# Side-chain edits in a minibinder against a Paenibacillus cupin

The target was a cupin domain-containing protein from Paenibacillus.

Target sequence: MDKRYVTPADVDTLVLPWGEIQWLSEPSVTGSDRLATGIVSVAPGQGHERHNHPGCEEIIYVLEGKGEQFVEDEDGQAEKRIVQTGDLIQVPADRYHGTVNIGEDTLRLLVVYQTAEPALQLRNAPDCRIESAKNGR

Starting minibinder sequence: LSREELRDLMREYVEKYREEYERRGMGNFEFMREILKKAYKELTGEELEDEEEAIDILSRYYPI

Predicted starting complex, target first:
């Protein structure tokens, strides 16, 4: 049954070498197929190298911590920016971007994707380990 | 080339090679690109030499 109200204990934790992701809203949790929403935790000194999401705009909101972010312009040029608690990054569809945790504590991010595909694909990543939800699903 | 076959072989290679590459000081994303190249070569017989193509293929797994 699709949830309307979600707490982190309701969802699997997707564990990667650089951090963790909890998809709080995606088709298997809420039935949402137009947006995906998750909480990302990035370990100190870790991050996600340059990449993009074809056809998918992303919002990144810093819940806690300090990161270094870039978003390339249409010419492939970018300035790195320090981002911290309360800051938002808007990543246009197709734009290459990357994030590094430059703090000494976990960098926690709320991420919202224009489509459900990012949440669906991460479970299939070759280096992803799944920790089952603490609550029964 | 099946995405499932590529993913499954990459998963096997991650387990097989991670310790060796960590001893060499290889970063995680660099490691994943090398694993992709190994699996691609094994499944197709061809080299995946274009770094931008390797980045794009891996990006399909990692949404952030």
């Amino acid at each position: 049954m699709d949830k309307r109200y979600v707490t982190p204990a309701d969802v699997d934790t997707l564990v990667l070498p650089w951090g963790e992701i909890q998809w709080l809203s995606e088709p298997s949790v809420t039935g949402s197929d137009r947006l995906a929403t998750g909480i990302v935790s990035v370990a100190p000194g870790q991050g996600h190298e340059r990449h993009n999401h074809p056809g998918c705009e992303e919002i990144i909101y810093v819940l806690e911590g300090k990161g270094e972010q870039f978003v390339e312009d249409e010419d492939g040029q970018a300035e790195k920016r320090i981002v911290q608690t309360g800051d938002l990054i808007q990543v246009p569809a197709d734009r290459y971007h990357g994030t590094v945790n430059i703090g000494e504590d976990t960098l926690r991010l709320l991420v919202v994707y224009q489509t459900a595909e990012p949440a669906l694909q991460l479970r299939n990543a070759p280096d992803c380990r799944i920790e089952s939800a603490k609550n029964g699903r | 080339l099946s995405r499932e076959e590529l993913r499954d072989l990459m998963r096997e290679y991650v387990e097989k090679y991670r310790e060796e590459y960590e001893r060499r000081g290889m970063g995680n994303f660099e490691f994943m690109r090398e694993i992709l190249k190994k699996a691609y070569k094994e499944l197709t017989g061809e080299e995946l030499e274009d770094e931008e193509e390797a980045i794009d293929i891996l990006s399909r797994y990692y949404p952030i």

All structures and binding effects described here were predicted by computation, not measured.

## Trial 1. V14W/I55Q

The predicted binding outcome for V14W/I55Q, compared with the starting design, was a wash. On binder helix 1, V14 had grazed target P126 and D127, whereas W14 lay against both and reached P17. On helix 3, Q55 settled against target Y96. Binder N28 gained a hydrogen bond to target D127, but binder E52, D56 and R60 lost contacts, possibly offsetting the additions. The starting design remained the running best.

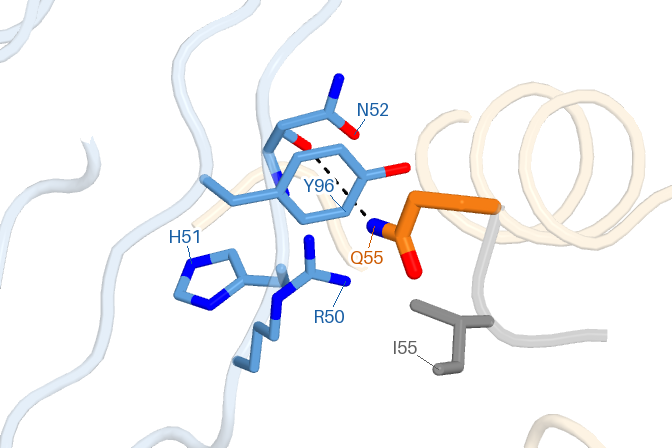
I55Q beside target R50, H51, N52 and Y96, with the old side chain gray, the new one orange and target residues blue. Here and below, any dashes link polar atoms that lie close in one sampled model; a bond that most other predictions lack is treated as absent in the text.

## Trial 2. S59T/P63V/I64E

Versus the running best, S59T/P63V/I64E was predicted to be the weaker binder, and it could not be placed reliably. The binder's terminal P63 and I64 had nestled among target W18, W23, Y113 and L122 while forming backbone hydrogen bonds. Losing proline's rigidity or adding charge in these largely nonpolar surroundings may have been costly, although neither was separated from S59T.

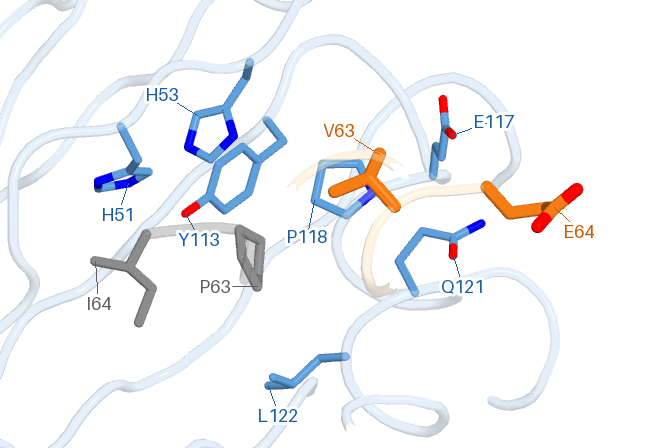
P63V and I64E, overlaid on the earlier pose, near target H51, H53, Y113, P118 and L122.

## Trial 3. E52R/S59T

For this binder, E52R/S59T hindered predicted binding and left the docking uncertain. On helix 3, E52 had formed a salt bridge with target R50, which an arginine would be expected to repel. However, S59T, at the fringe of target H51 and N52, was shared with trial 2 and could have contributed to both losses.

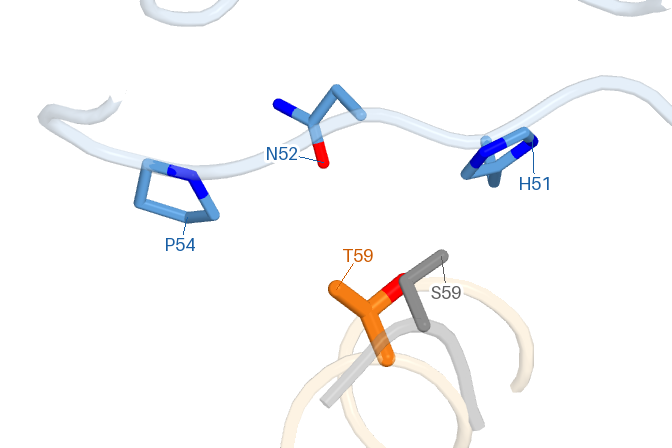
S59T, overlaid on the earlier pose, near target H51, N52 and P54.

## Trial 4. M32I/I55R/D56E

Modelled with the target, M32I/I55R/D56E seemed no different as a binder and was not retained. On helix 2, I32 kept methionine's contact with target D127 but not P126, while binder V14 now engaged both, perhaps compensating. Neither R55 nor E56 held a steady contact, and binder E52 lost its salt bridge, suggesting that these helix 3 interactions were dispensable.

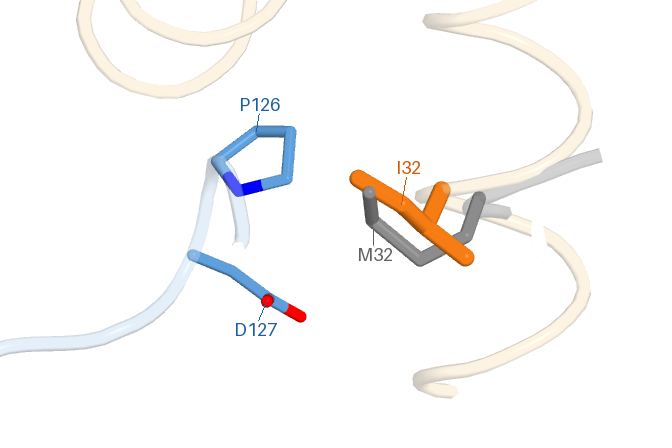
M32I beside target P126 and D127.

## Trial 5. R3L/V14W/N28A

Of the running best and R3L/V14W/N28A, the better predicted binder was the variant, by a wide margin. Binder W14 met target P17 and D127, and A28 on helix 2 reached target W18 as well as asparagine's former partner, P17. Binder Y21 also joined in against that proline, while position 3 still had no steady contact.

Since V14W had brought no net gain in trial 1, a small, helix-favoring alanine may have allowed this nonpolar cluster to close, but no edit was isolated. All three were carried forward.

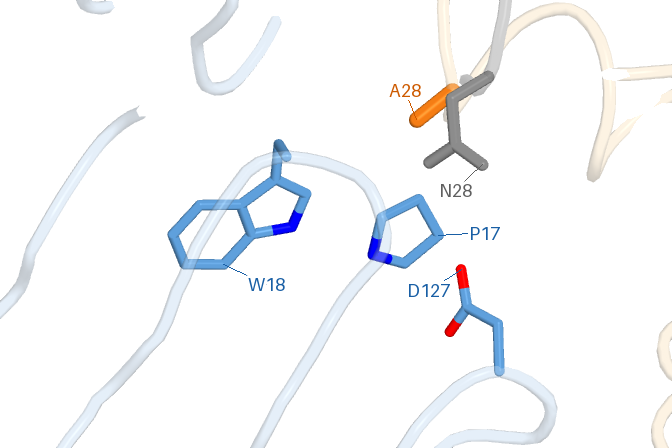
N28A beside target P17, W18 and D127.

## Trial 6. W14V/A28Y/Y61F

The computed outcome for W14V/A28Y/Y61F, relative to the running best, was a large loss, with no dependable binding geometry. The edits removed the tryptophan lying against target P17 and D127, put a bulky ring where alanine had met target P17 and W18, and deleted a hydroxyl from the ring beside target P126. Lost packing and crowding were both plausible causes.

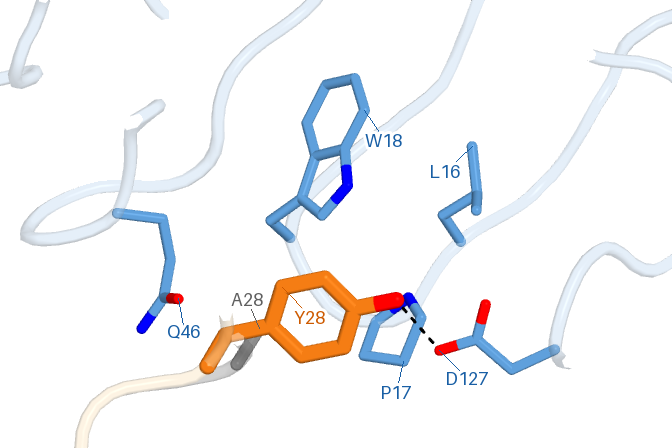
A28Y beside target L16, P17, W18, Q46 and D127.

## Trial 7. M32L

Versus the running best, M32L was predicted to bind far more weakly. Binder M32 had rested on target P126 and D127, and the leucine variant could not be positioned with confidence. Both side chains are hydrophobic, so shape probably mattered, methionine being unbranched and flexible. Isoleucine had been tolerated in trial 4, but with other edits and before W14 occupied the same patch.

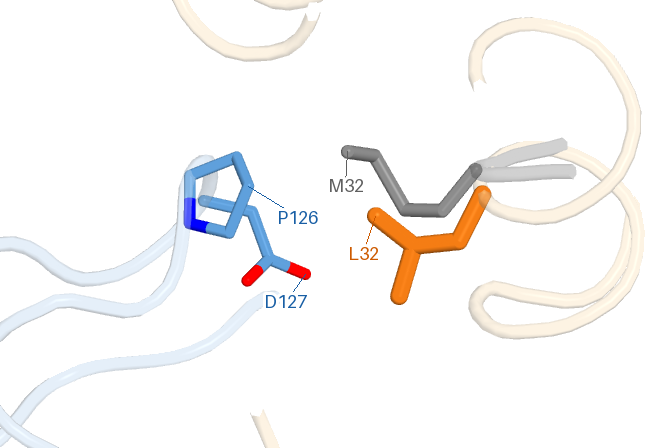
M32L beside target P126 and D127.

## Trial 8. G27K

G27K helped predicted binding and entered the running best. In the loop before binder helix 2, glycine had made no steady contact, and lysine only brushed target G45 and Q46. Binder P63 also lost a backbone hydrogen bond to target H53. These contacts did not explain the gain, though replacing glycine may have restrained the loop.

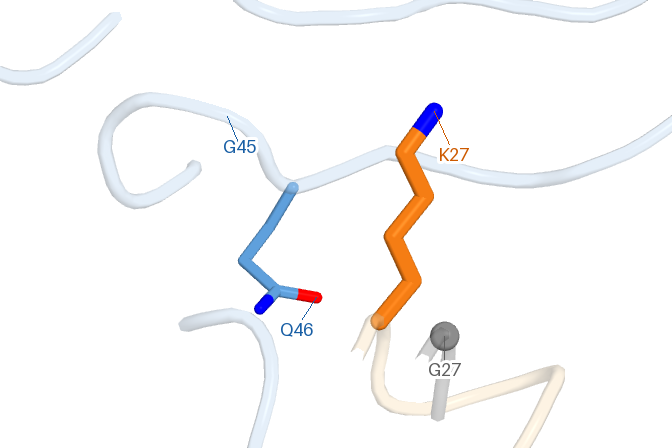
G27K beside target G45 and Q46.

## Trial 9. W14V/K27G

In the modelled complex, W14V/K27G appeared to be a much weaker binder than the running best. V14 touched target P126 and D127 but fell short of P17. Binder Y21 also left that proline, and binder A28 lost contact with target W18 and Q46. The drop seemed greater than undoing trial 8 alone would explain, suggesting that W14 supported the surrounding cluster.

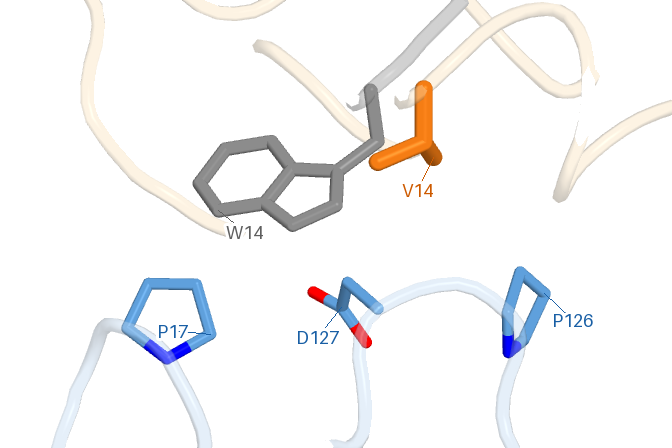
W14V beside target P17, P126 and D127.

## Trial 10. Y21F/I55Q

Between the running best and Y21F/I55Q, the predictions favored the variant, and both edits were kept. On helix 1, F21 preserved tyrosine's contact with target P17 without the hydroxyl. Q55 skimmed target E49 and R50, where isoleucine had skimmed only R50. Binder I64 gained a backbone hydrogen bond to target H48, although binder E30 approached the like-charged target E49. A less polar ring may have suited the proline, but the edits' contributions were not separated.

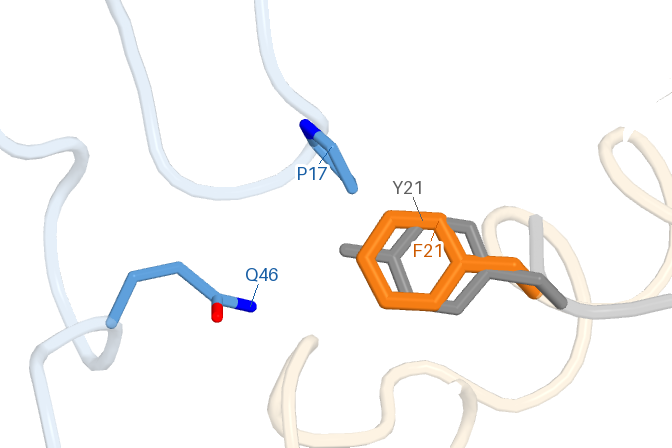
Y21F beside target P17 and Q46.

## Trial 11. E34F

Against the running best, the predicted result of E34F was a loss. Neither side chain at this helix 2 position made steady target contact, and binder E30 moved away from the like charge of target E49, so the contacts offered no explanation. Exchanging a charged residue for a possibly exposed aromatic ring may have disfavored the binder's own fold.

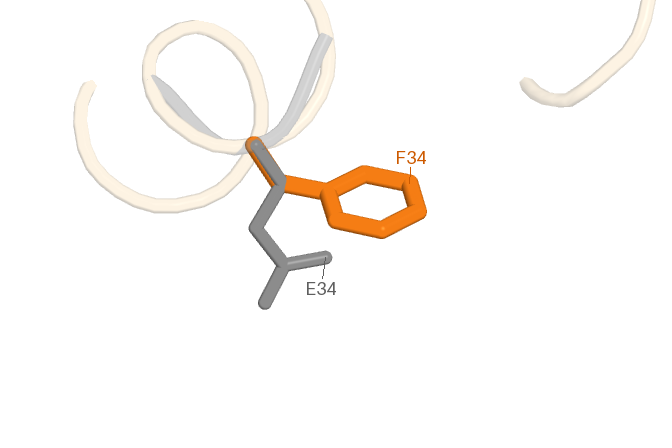
E34F, with no target residue close enough to be drawn.

## Trial 12. Y13L/K37R

Versus the running best, Y13L/K37R was predicted to bind about equally well and was not adopted. Binder positions 13 and 37, on helices 1 and 2, had no lasting target contact before or after, consistent with their tolerance of these edits.

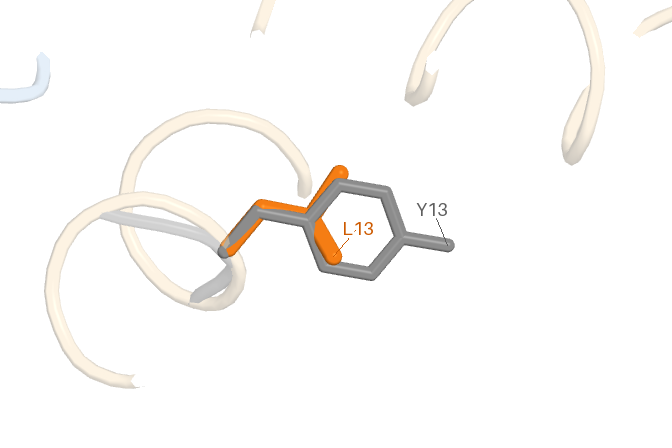
Y13L, with no target residue near enough to show.

## Trial 13. A28Y/M32L/Y61F

A28Y/M32L/Y61F greatly hindered predicted binding, and no reliable complex emerged. Binder A28 had fitted against target P17 and W18, with a backbone hydrogen bond to Q46, while binder M32 and Y61 had shared target P126. M32L alone had caused a large loss, so it could have accounted for this one. A28Y had now appeared in two large losses, but never alone.

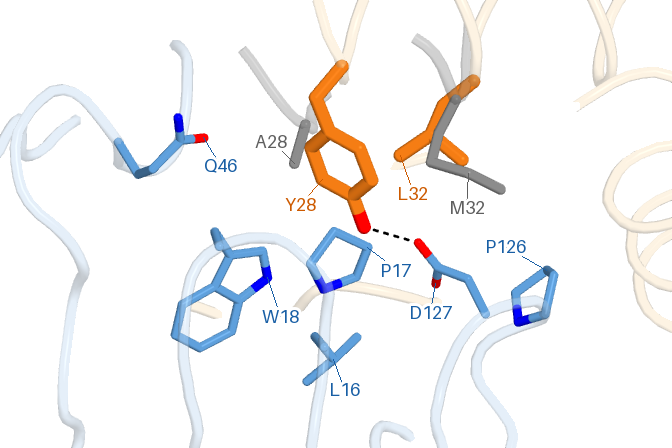
A28Y and M32L beside target P17, W18, Q46, P126 and D127.

## Trial 14. F29N

Modelled with the target, F29N seemed a far weaker binder than the running best. On helix 2, the phenylalanine ring had spanned target W18, H48 and E49. Asparagine retained only E49, to which it hydrogen-bonded, and binder I64 lost backbone hydrogen bonds to target H53 and Y113. The new polar contact apparently could not replace broad aromatic packing.

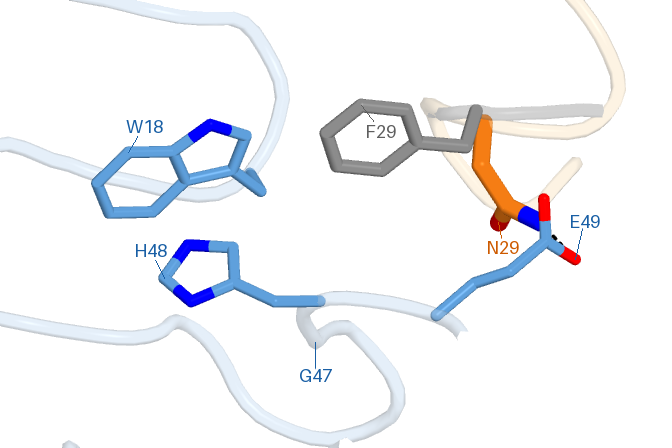
F29N beside target W18, G47, H48 and E49.

## Trial 15. E34F/Y61F

Of the running best and E34F/Y61F, the better predicted binder was the running best. On helix 3, F61 maintained tyrosine's contact with target P126, while binder position 34 again had no steady partner. E34F alone had produced a comparable loss, so there was little sign that the Y61 hydroxyl mattered.

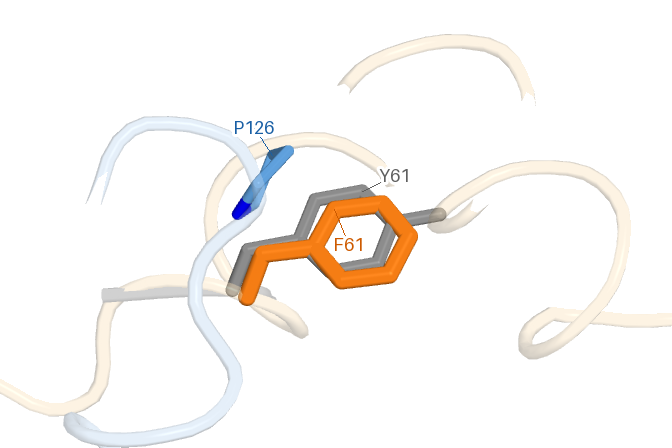
Y61F beside target P126.

## Trial 16. R11L

The computed binding outcome for R11L, compared with the running best, was a loss. From helix 1, R11 had hydrogen-bonded to the backbone of target A125 and C128 while leaning on P126. Leucine kept the proline contact, but its side chain could not donate hydrogen bonds, which probably explained the decline. Binder Y62 also lost contact with target P126.

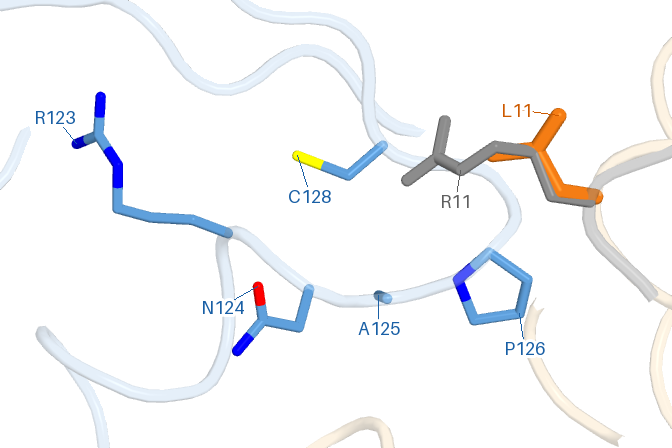
R11L beside target R123, N124, A125, P126 and C128.

## Trial 17. L9A/K38L/R60K

Versus the running best, L9A/K38L/R60K was predicted to be a similarly good binder and was not retained. None of these positions, one on each binder helix, engaged the target steadily before or after. Binder F29 lost its contact with target E49 at no evident cost.

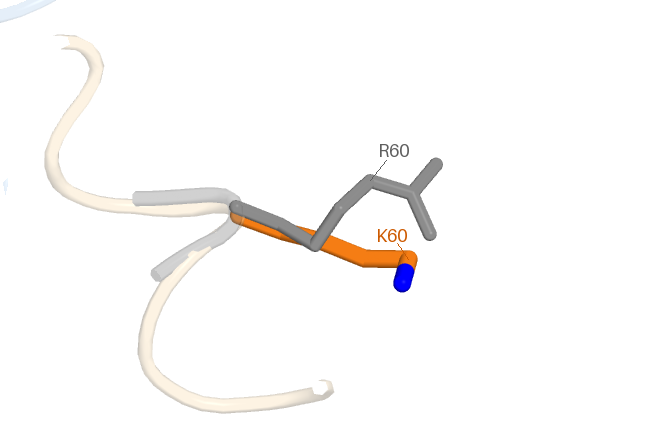
R60K, with no target residue within drawing range.

## The final design

The overall best design came from trial 10 and carried R3L/V14W/Y21F/G27K/N28A/I55Q. It was predicted to bind far better than the starting design, with a confidently modelled interface.

Final sequence: LSLEELRDLMREYWEKYREEFERRGMKAFEFMREILKKAYKELTGEELEDEEEAQDILSRYYPI

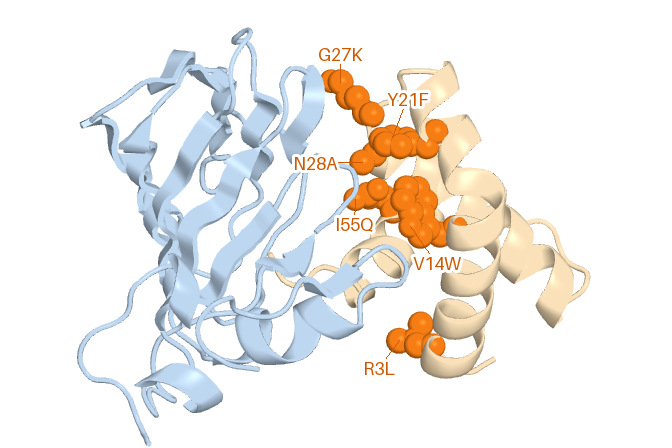
The final complex, with the target pale blue, the binder pale orange and side chains that differ from the start shown as orange spheres.

## What the predictions favored

Around target P17 and W18, the predictions favored a nonpolar binder cluster of aromatic W14, F21 and F29 with a small A28. Evidence was most direct for F29, whereas F21 and A28 arrived alongside other edits. In the adjoining binder loop, lysine was preferred to glycine at position 27.

Along the target loop from A125 to C128, the preferred binder offered a flexible methionine at position 32 and an arginine at position 11 to hydrogen-bond with the backbone. Binder M10, Y61 and Y62 added packing, and R7 and Y62 supplied further hydrogen bonds. The binder's nonpolar P63 and I64 sat among target W18, W23, Y113, P118 and L122, with the I64 backbone bonded to target H48, H51, H53 and Y113.

The binder edits to avoid, by these predictions, were M32L, F29N, R11L and E34F, and probably W14V. Bulk at position 28 and disruption of the terminal proline and isoleucine were suspect, as was E52R/S59T, though these were tested only in combination. Binder positions 9, 13, 37, 38 and 60 tolerated the substitutions tried but yielded no predicted gain.